A phenylalanine on a helix of ExsC, the transcriptional anti-antiactivator of Pseudomonas aeruginosa, lay at the heart of the site covered by this 63-residue minibinder. None of these binders was made or assayed, so every structure and outcome is a prediction.

Target sequence: MDLTSKVNRLLAEFAGRIGLPSLSLDEEGMASLLFDEQVGVTLLLLAERERLLLEADVAGIDVLGEGIFRQLASFNRHWHRFDLHFGFDELTGKVQLYAQILAAQLTLECFEATLANLLDHAEFWQRLLPCDSDREAVAAVGMRV

Starting binder: VSAEDEEEELRREVERRAAGASSAQETFEALRRVLEIFEEETDDDDRLERLKRIAIEEMAALV

The predicted pose of the binder on its target:
């Protein structure tokens, strides 16, 4: 069974548990969700890297001071403490928080735990970072479904 | 130096509330609780912004 089919079966089980009618990867290996009308999450299957990437929108790049970038880089130095790291997507202008799940470790339990951890931290950082438009930032990144 | 004394007192309060945390996860949970308390109880936007900077520093310095 190929990795895409494995992930889509897992996402169908997840959708059933949370009351969604369906959830699957598109032709680009992506799916998008919006949690509590606040935290946008994009799933991306990196097939050649044999892992699933979870991307949560946190803040706008343009509203952050230079000192904050240094502190986020320091957080990334120790990414292994939470299995999370920051990235800056210049195309969308977003600061994002990332989690990865190796394909060999991808189970529904692991996905749900990883997603819950990502959401908890993303919400926390949205409250910490200077951004008047957290909801607008999520909407601007958009639902790609 | 009075402003510096107030910021140092706030840092110590945050550290005291996060004391007893023995893991990164426990530290994160303690900082999240402190932020929730301050958001509900503090009318002073400057004090809340100082708290947020302290929390960022604590998360960045986790070892």
């Amino acid at each position: 069974m190929d990795l895409t089919s494995k992930v889509n079966r897992l996402l169908a089980e997840f959708a059933g548990r949370i009351g969604l009618p369906s959830l699957s990867l598109d032709e680009e290996g992506m799916a998008s969700l919006l949690f509590d009308e606040q935290v946008g999450v994009t799933l991306l299957l990196l097939a050649e890297r044999e892992r699933l990437l979870l991307e949560a929108d946190v803040a706008g790049i343009d509203v952050l001071g230079e000192g904050i970038f240094r502190q986020l880089a320091s957080f990334n130095r120790h990414w292994h403490r939470f299995d999370l790291h920051f990235g800056f997507d210049e195309l969308t202008g977003k600061v994002q928080l990332y989690a990865q799940i190796l394909a060999a470790q991808l189970t529904l339990e692991c996905f749900e735990a990883t997603l819950a951890n990502l959401l908890d931290h993303a919400e926390f950082w949205q409250r910490l970072l200077p951004c008047d438009s957290d909801r607008e930032a999520v909407a601007a990144v958009g639902m790609r479904v | 130096v009075s402003a510096e004394d107030e910021e140092e007192e706030l840092r110590r309060e945050v550290e005291r509330r996060a004391a007893g945390a023995s893991s990164a996860q426990e530290t994160f949970e303690a900082l999240r609780r402190v932020l929730e308390i301050f958001e509900e109880e503090t009318d002073d936007d400057d004090r809340l912004e100082r708290l947020k900077r302290i929390a960022i520093e604590e998360m960045a310095a986790l070892v």

That phenylalanine, F124, met binder F28, R32 and L35 from helix 2 and M59 from helix 3. Nearby, binder R32 and E39 formed salt bridges with target D120 and R127, respectively. Below, residues numbered above 63 belong to the target and the rest to the binder. Each candidate was built on, and compared with, the incumbent, meaning the best design so far.

## Candidate 1: T42I

The predicted binding outlook for T42I was slightly negative. Neither threonine nor isoleucine at this loop position kept contact with the target. Binder L31 gained packing against target F124, which did not explain the decline. The swap was dropped.

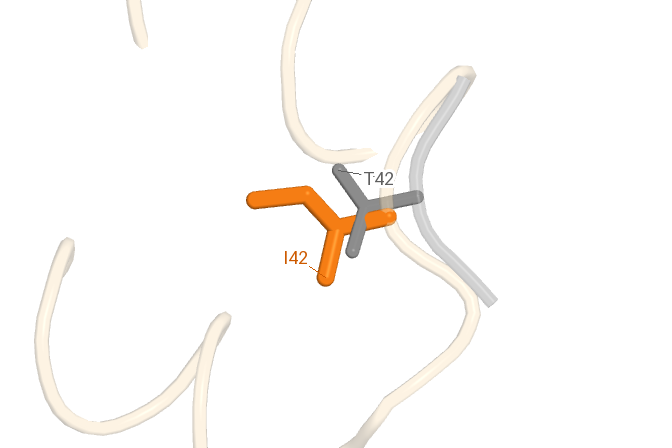
T42I, with the old side chain gray and the new one orange; target residues, blue in other close-ups, are too distant to appear. These views use one predicted model apiece and draw its polar contacts as dashes; the description keeps to bonds found in a majority of the models.

## Candidate 2: I56L

On this prediction, I56L would make binding weaker. Both isomers reached from helix 3 to target Q71, W125 and L128, but binder L35 lost its packing on target R127, among other shifts. Isoleucine branches closer to the backbone and may have fitted this surface better. It stayed.

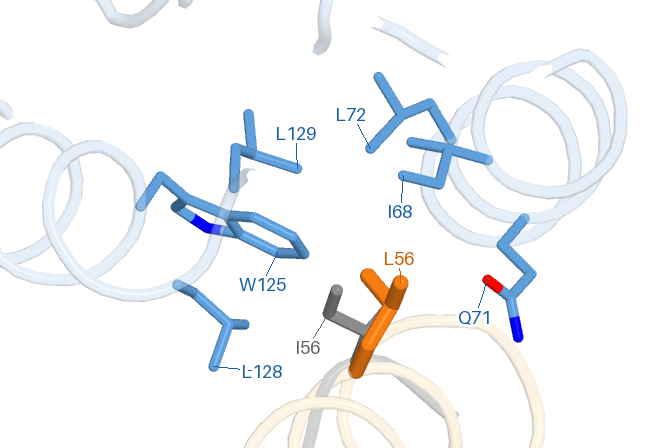
I56L among target I68, Q71, L72, W125, L128 and L129.

## Candidate 3: A18T and F28Y

Put simply, A18T with F28Y was predicted to make the binder stick more tightly. Position 18, in helix 1, had no lasting target contact either way. On helix 2, Y28 kept the ring against target F82, H121 and F124 and added a hydrogen bond to the backbone of D120. Binder R32 also bonded to that backbone and paired with target E123.

Tyrosine's hydroxyl offered a plausible explanation, since it adds a polar bond without giving up aromatic packing, but neither swap was tested alone. Both were carried forward.

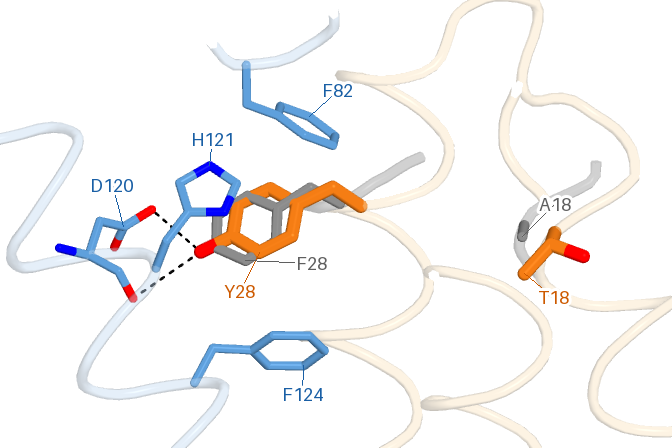
F28Y and A18T, with target F82, D120, H121 and F124.

## Candidate 4: L62I

There was reason to expect slightly stronger binding from L62I. In the binder's terminal loop, leucine had rested on target F82, whereas isoleucine also lay against R81, whose long side chain offers some nonpolar surface. That gain may have outweighed binder M59 losing touch with target F75. I62 joined the incumbent.

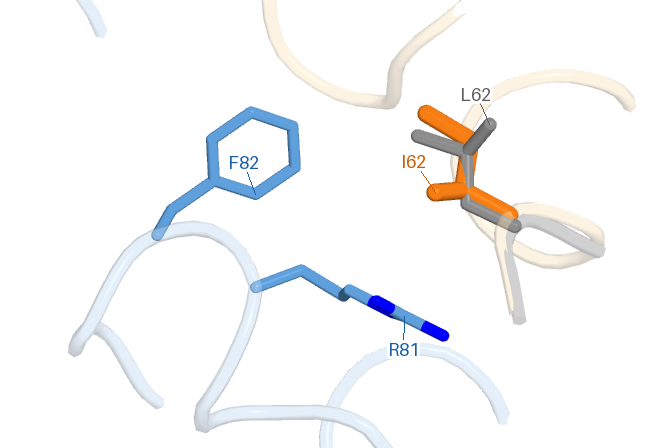
L62I beside target R81 and F82.

## Candidate 5: L31M, R32Y and A60M

The computed outlook for L31M, R32Y and A60M was strongly negative. Binder L31 had grazed target F124, R32 had bonded to D120 and E123, and A60 had rested on Q71. The new complex could not be placed reliably, so the loss of arginine's charge was only a possible cause. The incumbent stood.

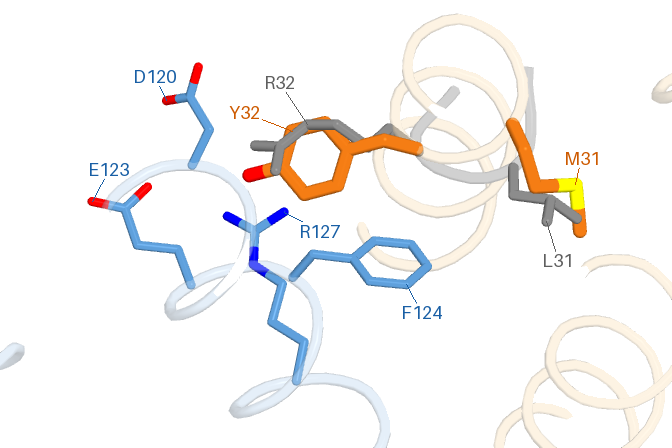
R32Y and L31M, with target D120, E123, F124 and R127.

## Candidate 6: Q25Y, I56Y and M59Y

On this prediction, Q25Y, I56Y and M59Y would make binding far weaker. Binder Q25 had only brushed target F82, but I56 and M59 had covered the hydrophobic patch around target W125. Bulky tyrosines may have crowded that patch, though no dependable pose emerged to show it. None was kept.

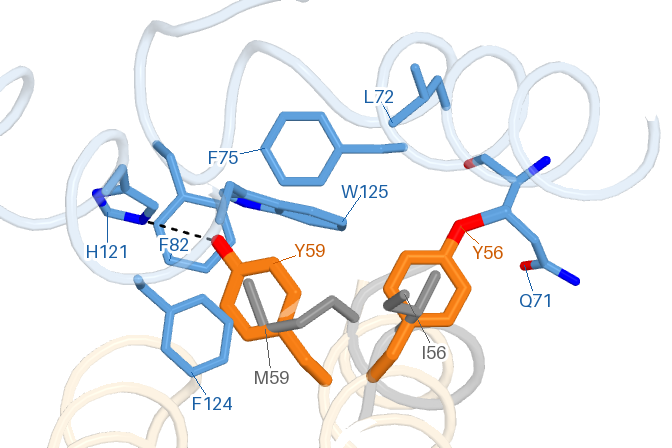
M59Y and I56Y, with target Q71, F75, F82, F124 and W125 among those drawn.

## Candidate 7: Y28Q, L31V and M59F

Put simply, Y28Q, L31V and M59F were expected to loosen the binder's hold greatly. Binder Y28 and M59 had both leaned on target F82 and F124, while L31 was marginal. Removing one ring and putting another in place of flexible methionine could have spoiled the fit, but the new arrangement was uncertain. All were discarded.

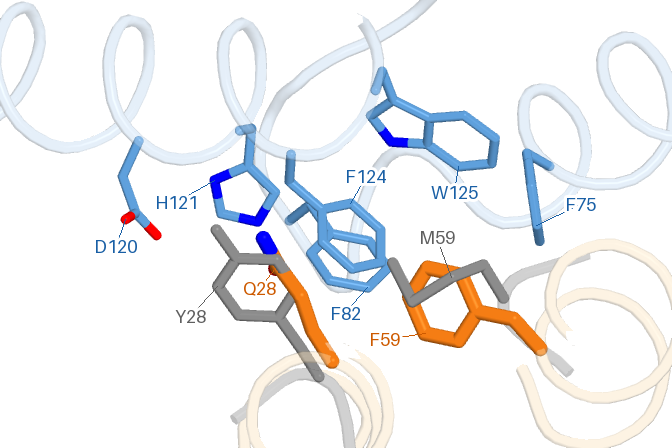
Y28Q and M59F, with target F75, F82, D120, H121, F124 and W125.

## Candidate 8: R32W, E39Q and V63R

There was reason to expect much weaker binding from R32W, E39Q and V63R. These swaps removed the charges that had paired with target E123 and R127, and put a positive side chain where valine had met target H78 and R81. Poorer charge matching was a reasonable guess, with no trustworthy structure to check it against. The incumbent remained.

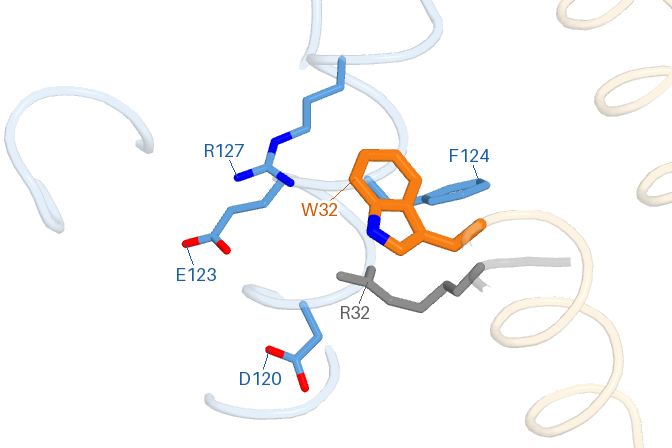
R32W, with target D120, E123, F124 and R127.

## Candidate 9: E39W, A60N and I62D

For E39W, A60N and I62D, the predicted outlook was sharply negative. Tryptophan could not replace binder E39's salt bridge to target R127, and polar side chains replaced those that had packed on target Q71, R81 and F82. The binder's placement was too doubtful to apportion blame, and the set was rejected.

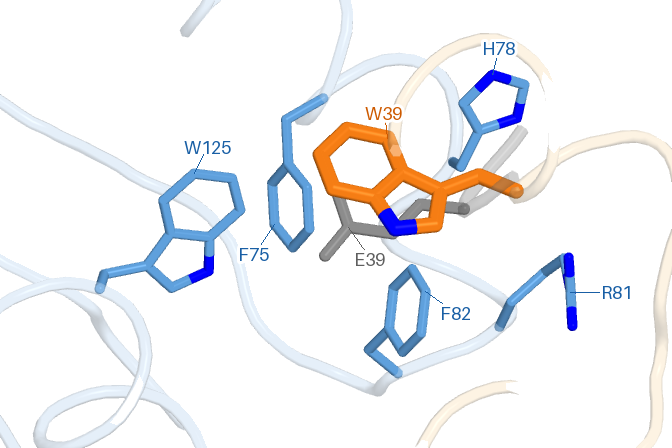
E39W, with the old binder laid onto the new pose, and target F75, H78, R81, F82 and W125.

## Candidate 10: Y28I, K52V and I62Y

As modelled, Y28I, K52V and I62Y would weaken binding greatly. I28 lacked tyrosine's contact with target F82 and its backbone hydrogen bonds. V52, on helix 3, lost lysine's bond to the backbone of target R127 and lay against I68, Q71, W125 and L128. Y62 scarcely reached target R81. The whole binder shifted, suggesting that the old contacts had helped hold it in register. The incumbent stayed.

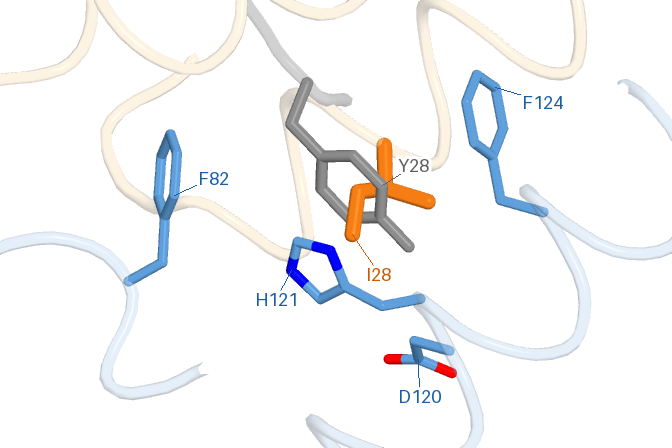
Y28I, with target F82, D120, H121 and F124.

## Candidate 11: Y28M, R32K and V63P

In short, Y28M, R32K and V63P were predicted to make the binder stick less tightly. Methionine, like isoleucine, missed target F82 and the backbone bonds. K32 paired with target D120 instead of E123, and P63 only skimmed H78 and R81. Binder L35 also came away from target F124 and L128. Thinner packing may have been the cost, and nothing was retained.

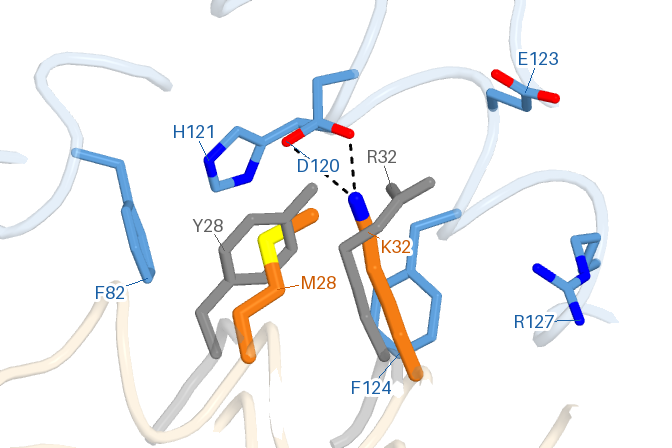
Y28M and R32K, with target F82, D120, H121, E123, F124 and R127.

## Candidate 12: R32K, E49A and V63P

There was reason to expect little change in binding from R32K, E49A and V63P. K32 again paired with target D120, P63 kept a backbone bond to R81, and position 49 on helix 3 made no steady contact. The incumbent held, but the comparison was useful: R32K and V63P were tolerated here with Y28 present, pointing to Y28M as the previous candidate's likely liability.

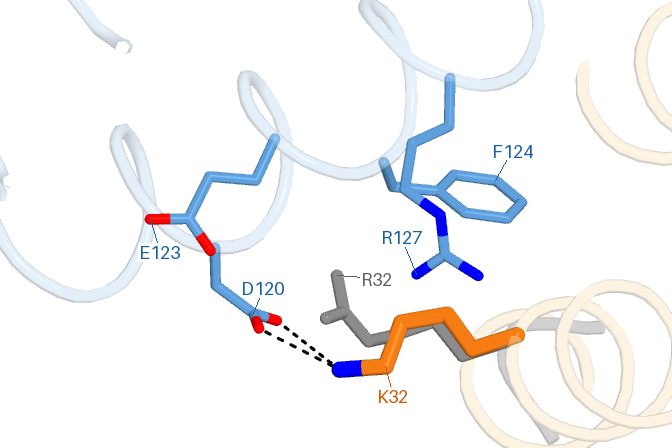
R32K, with target D120, E123, F124 and R127.

## Candidate 13: R32K, E36D and A55L

The modelled binding outlook for R32K, E36D and A55L was positive. K32 formed a salt bridge with target D120 and avoided arginine's close approach to the positive R127. D36, on helix 2, paired with R127, which glutamate had hardly touched. On helix 3, L55 offered target L128 a larger hydrophobic partner than alanine had. Charge pairing, packing or both could have helped, and all three swaps entered the incumbent.

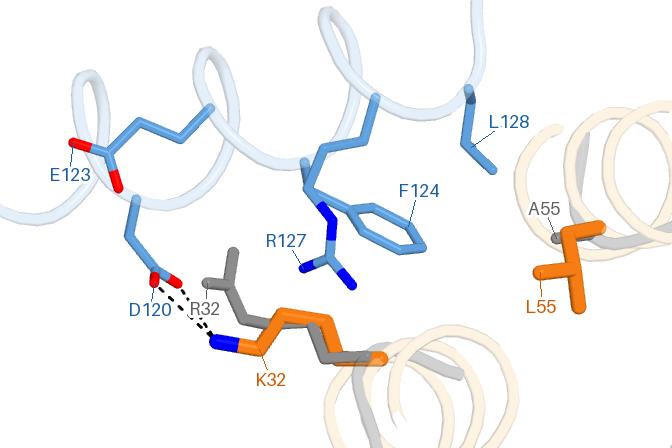
R32K and A55L, with target D120, E123, F124, R127 and L128.

## Candidate 14: Q25I, E57N and A60L

On this prediction, Q25I, E57N and A60L would make binding weaker. Position 25 stayed at the fringe of target F82. On helix 3, N57 gained a hydrogen bond to target Q71, while L60 extended alanine's Q71 contact to S74 and F75. These added contacts did not explain the result, and the swaps were set aside.

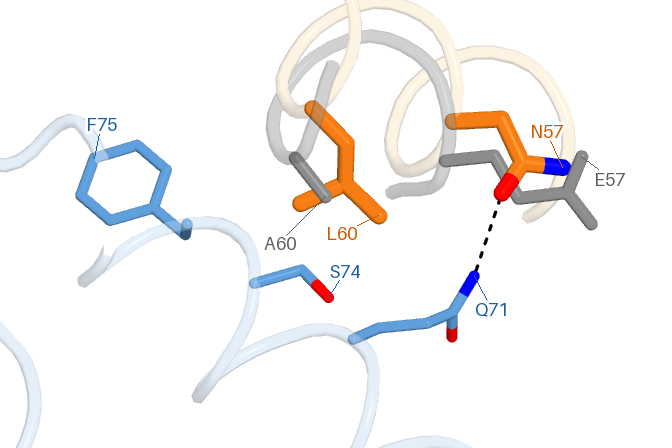
A60L and E57N, with target Q71, S74 and F75.

## Candidate 15: K32Y, L55F and A60I

Put simply, K32Y, L55F and A60I were predicted to make the binder stick far less tightly. Y32 traded the salt bridge with target D120 for a hydrogen bond to E123. F55 touched target F124 as well as L128, and I60 remained on Q71. Lost charge or excess bulk may have been responsible. The incumbent was unchanged.

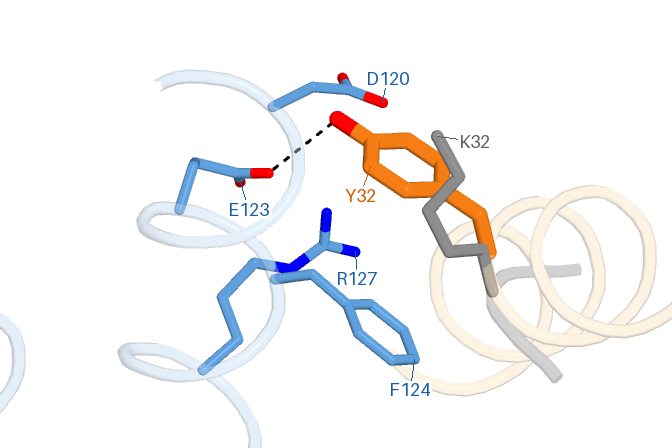
K32Y, with target D120, E123, F124 and R127.

## Candidate 16: K32R, D36E and V63A

There was reason to expect about the same binding from K32R, D36E and V63A. R32 paired with target D120 and E123 but approached the positive R127 and R144. E36 lost the bridge to R127, and A63 preserved valine's contacts. Reverting positions 32 and 36 at little apparent cost hinted that A55L had mattered, although V63A clouded the comparison. The incumbent was kept.

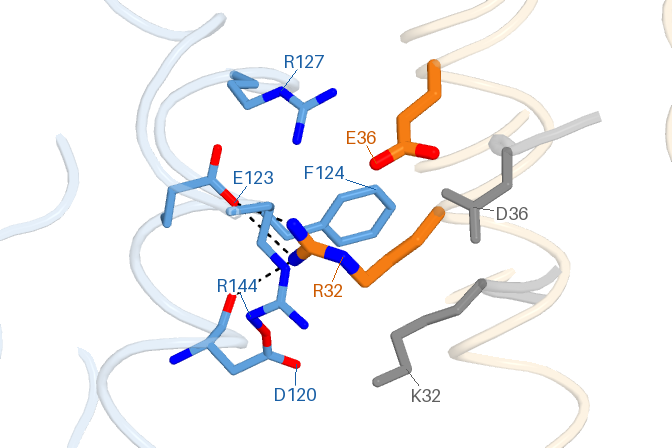
K32R and D36E, with target D120, E123, F124, R127 and R144.

## The resulting design

Candidate 13 was the best overall, carrying A18T, F28Y, R32K, E36D, A55L and L62I. It was predicted to bind far better than the start, with a confidently modelled interface.

Final sequence: VSAEDEEEELRREVERRTAGASSAQETYEALKRVLDIFEEETDDDDRLERLKRILIEEMAAIV

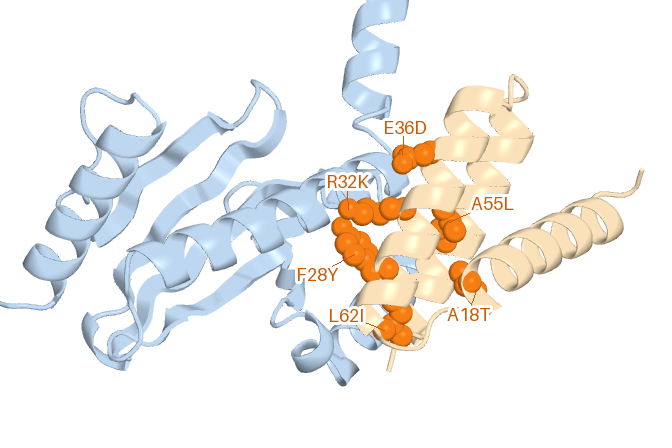
The whole final complex, with the target pale blue, the binder pale orange and side chains that differ from the start as orange spheres.

## What ExsC wanted from a binder

The predictions favored a closely fitted hydrophobic face over target F82, F124, W125 and L128. Binder position 28 did best with tyrosine, combining ring packing with hydrogen bonding to target D120. Nonaromatic L35, L55, I56, M59 and I62 completed that face, with small alanines at 24 and 60. Around it, the predictions favored lysine or arginine at 32 near target D120 and E123, and acidic residues at 36 and 39 near R127, whose backbone bonded to binder K52.

They disfavored leucine at 56 and, on the less certain evidence of combined swaps, losing the ring at 28, removing the charge at 32, 39 or 52, enlarging A60, or placing aromatics at 55, 56, 59 or 62.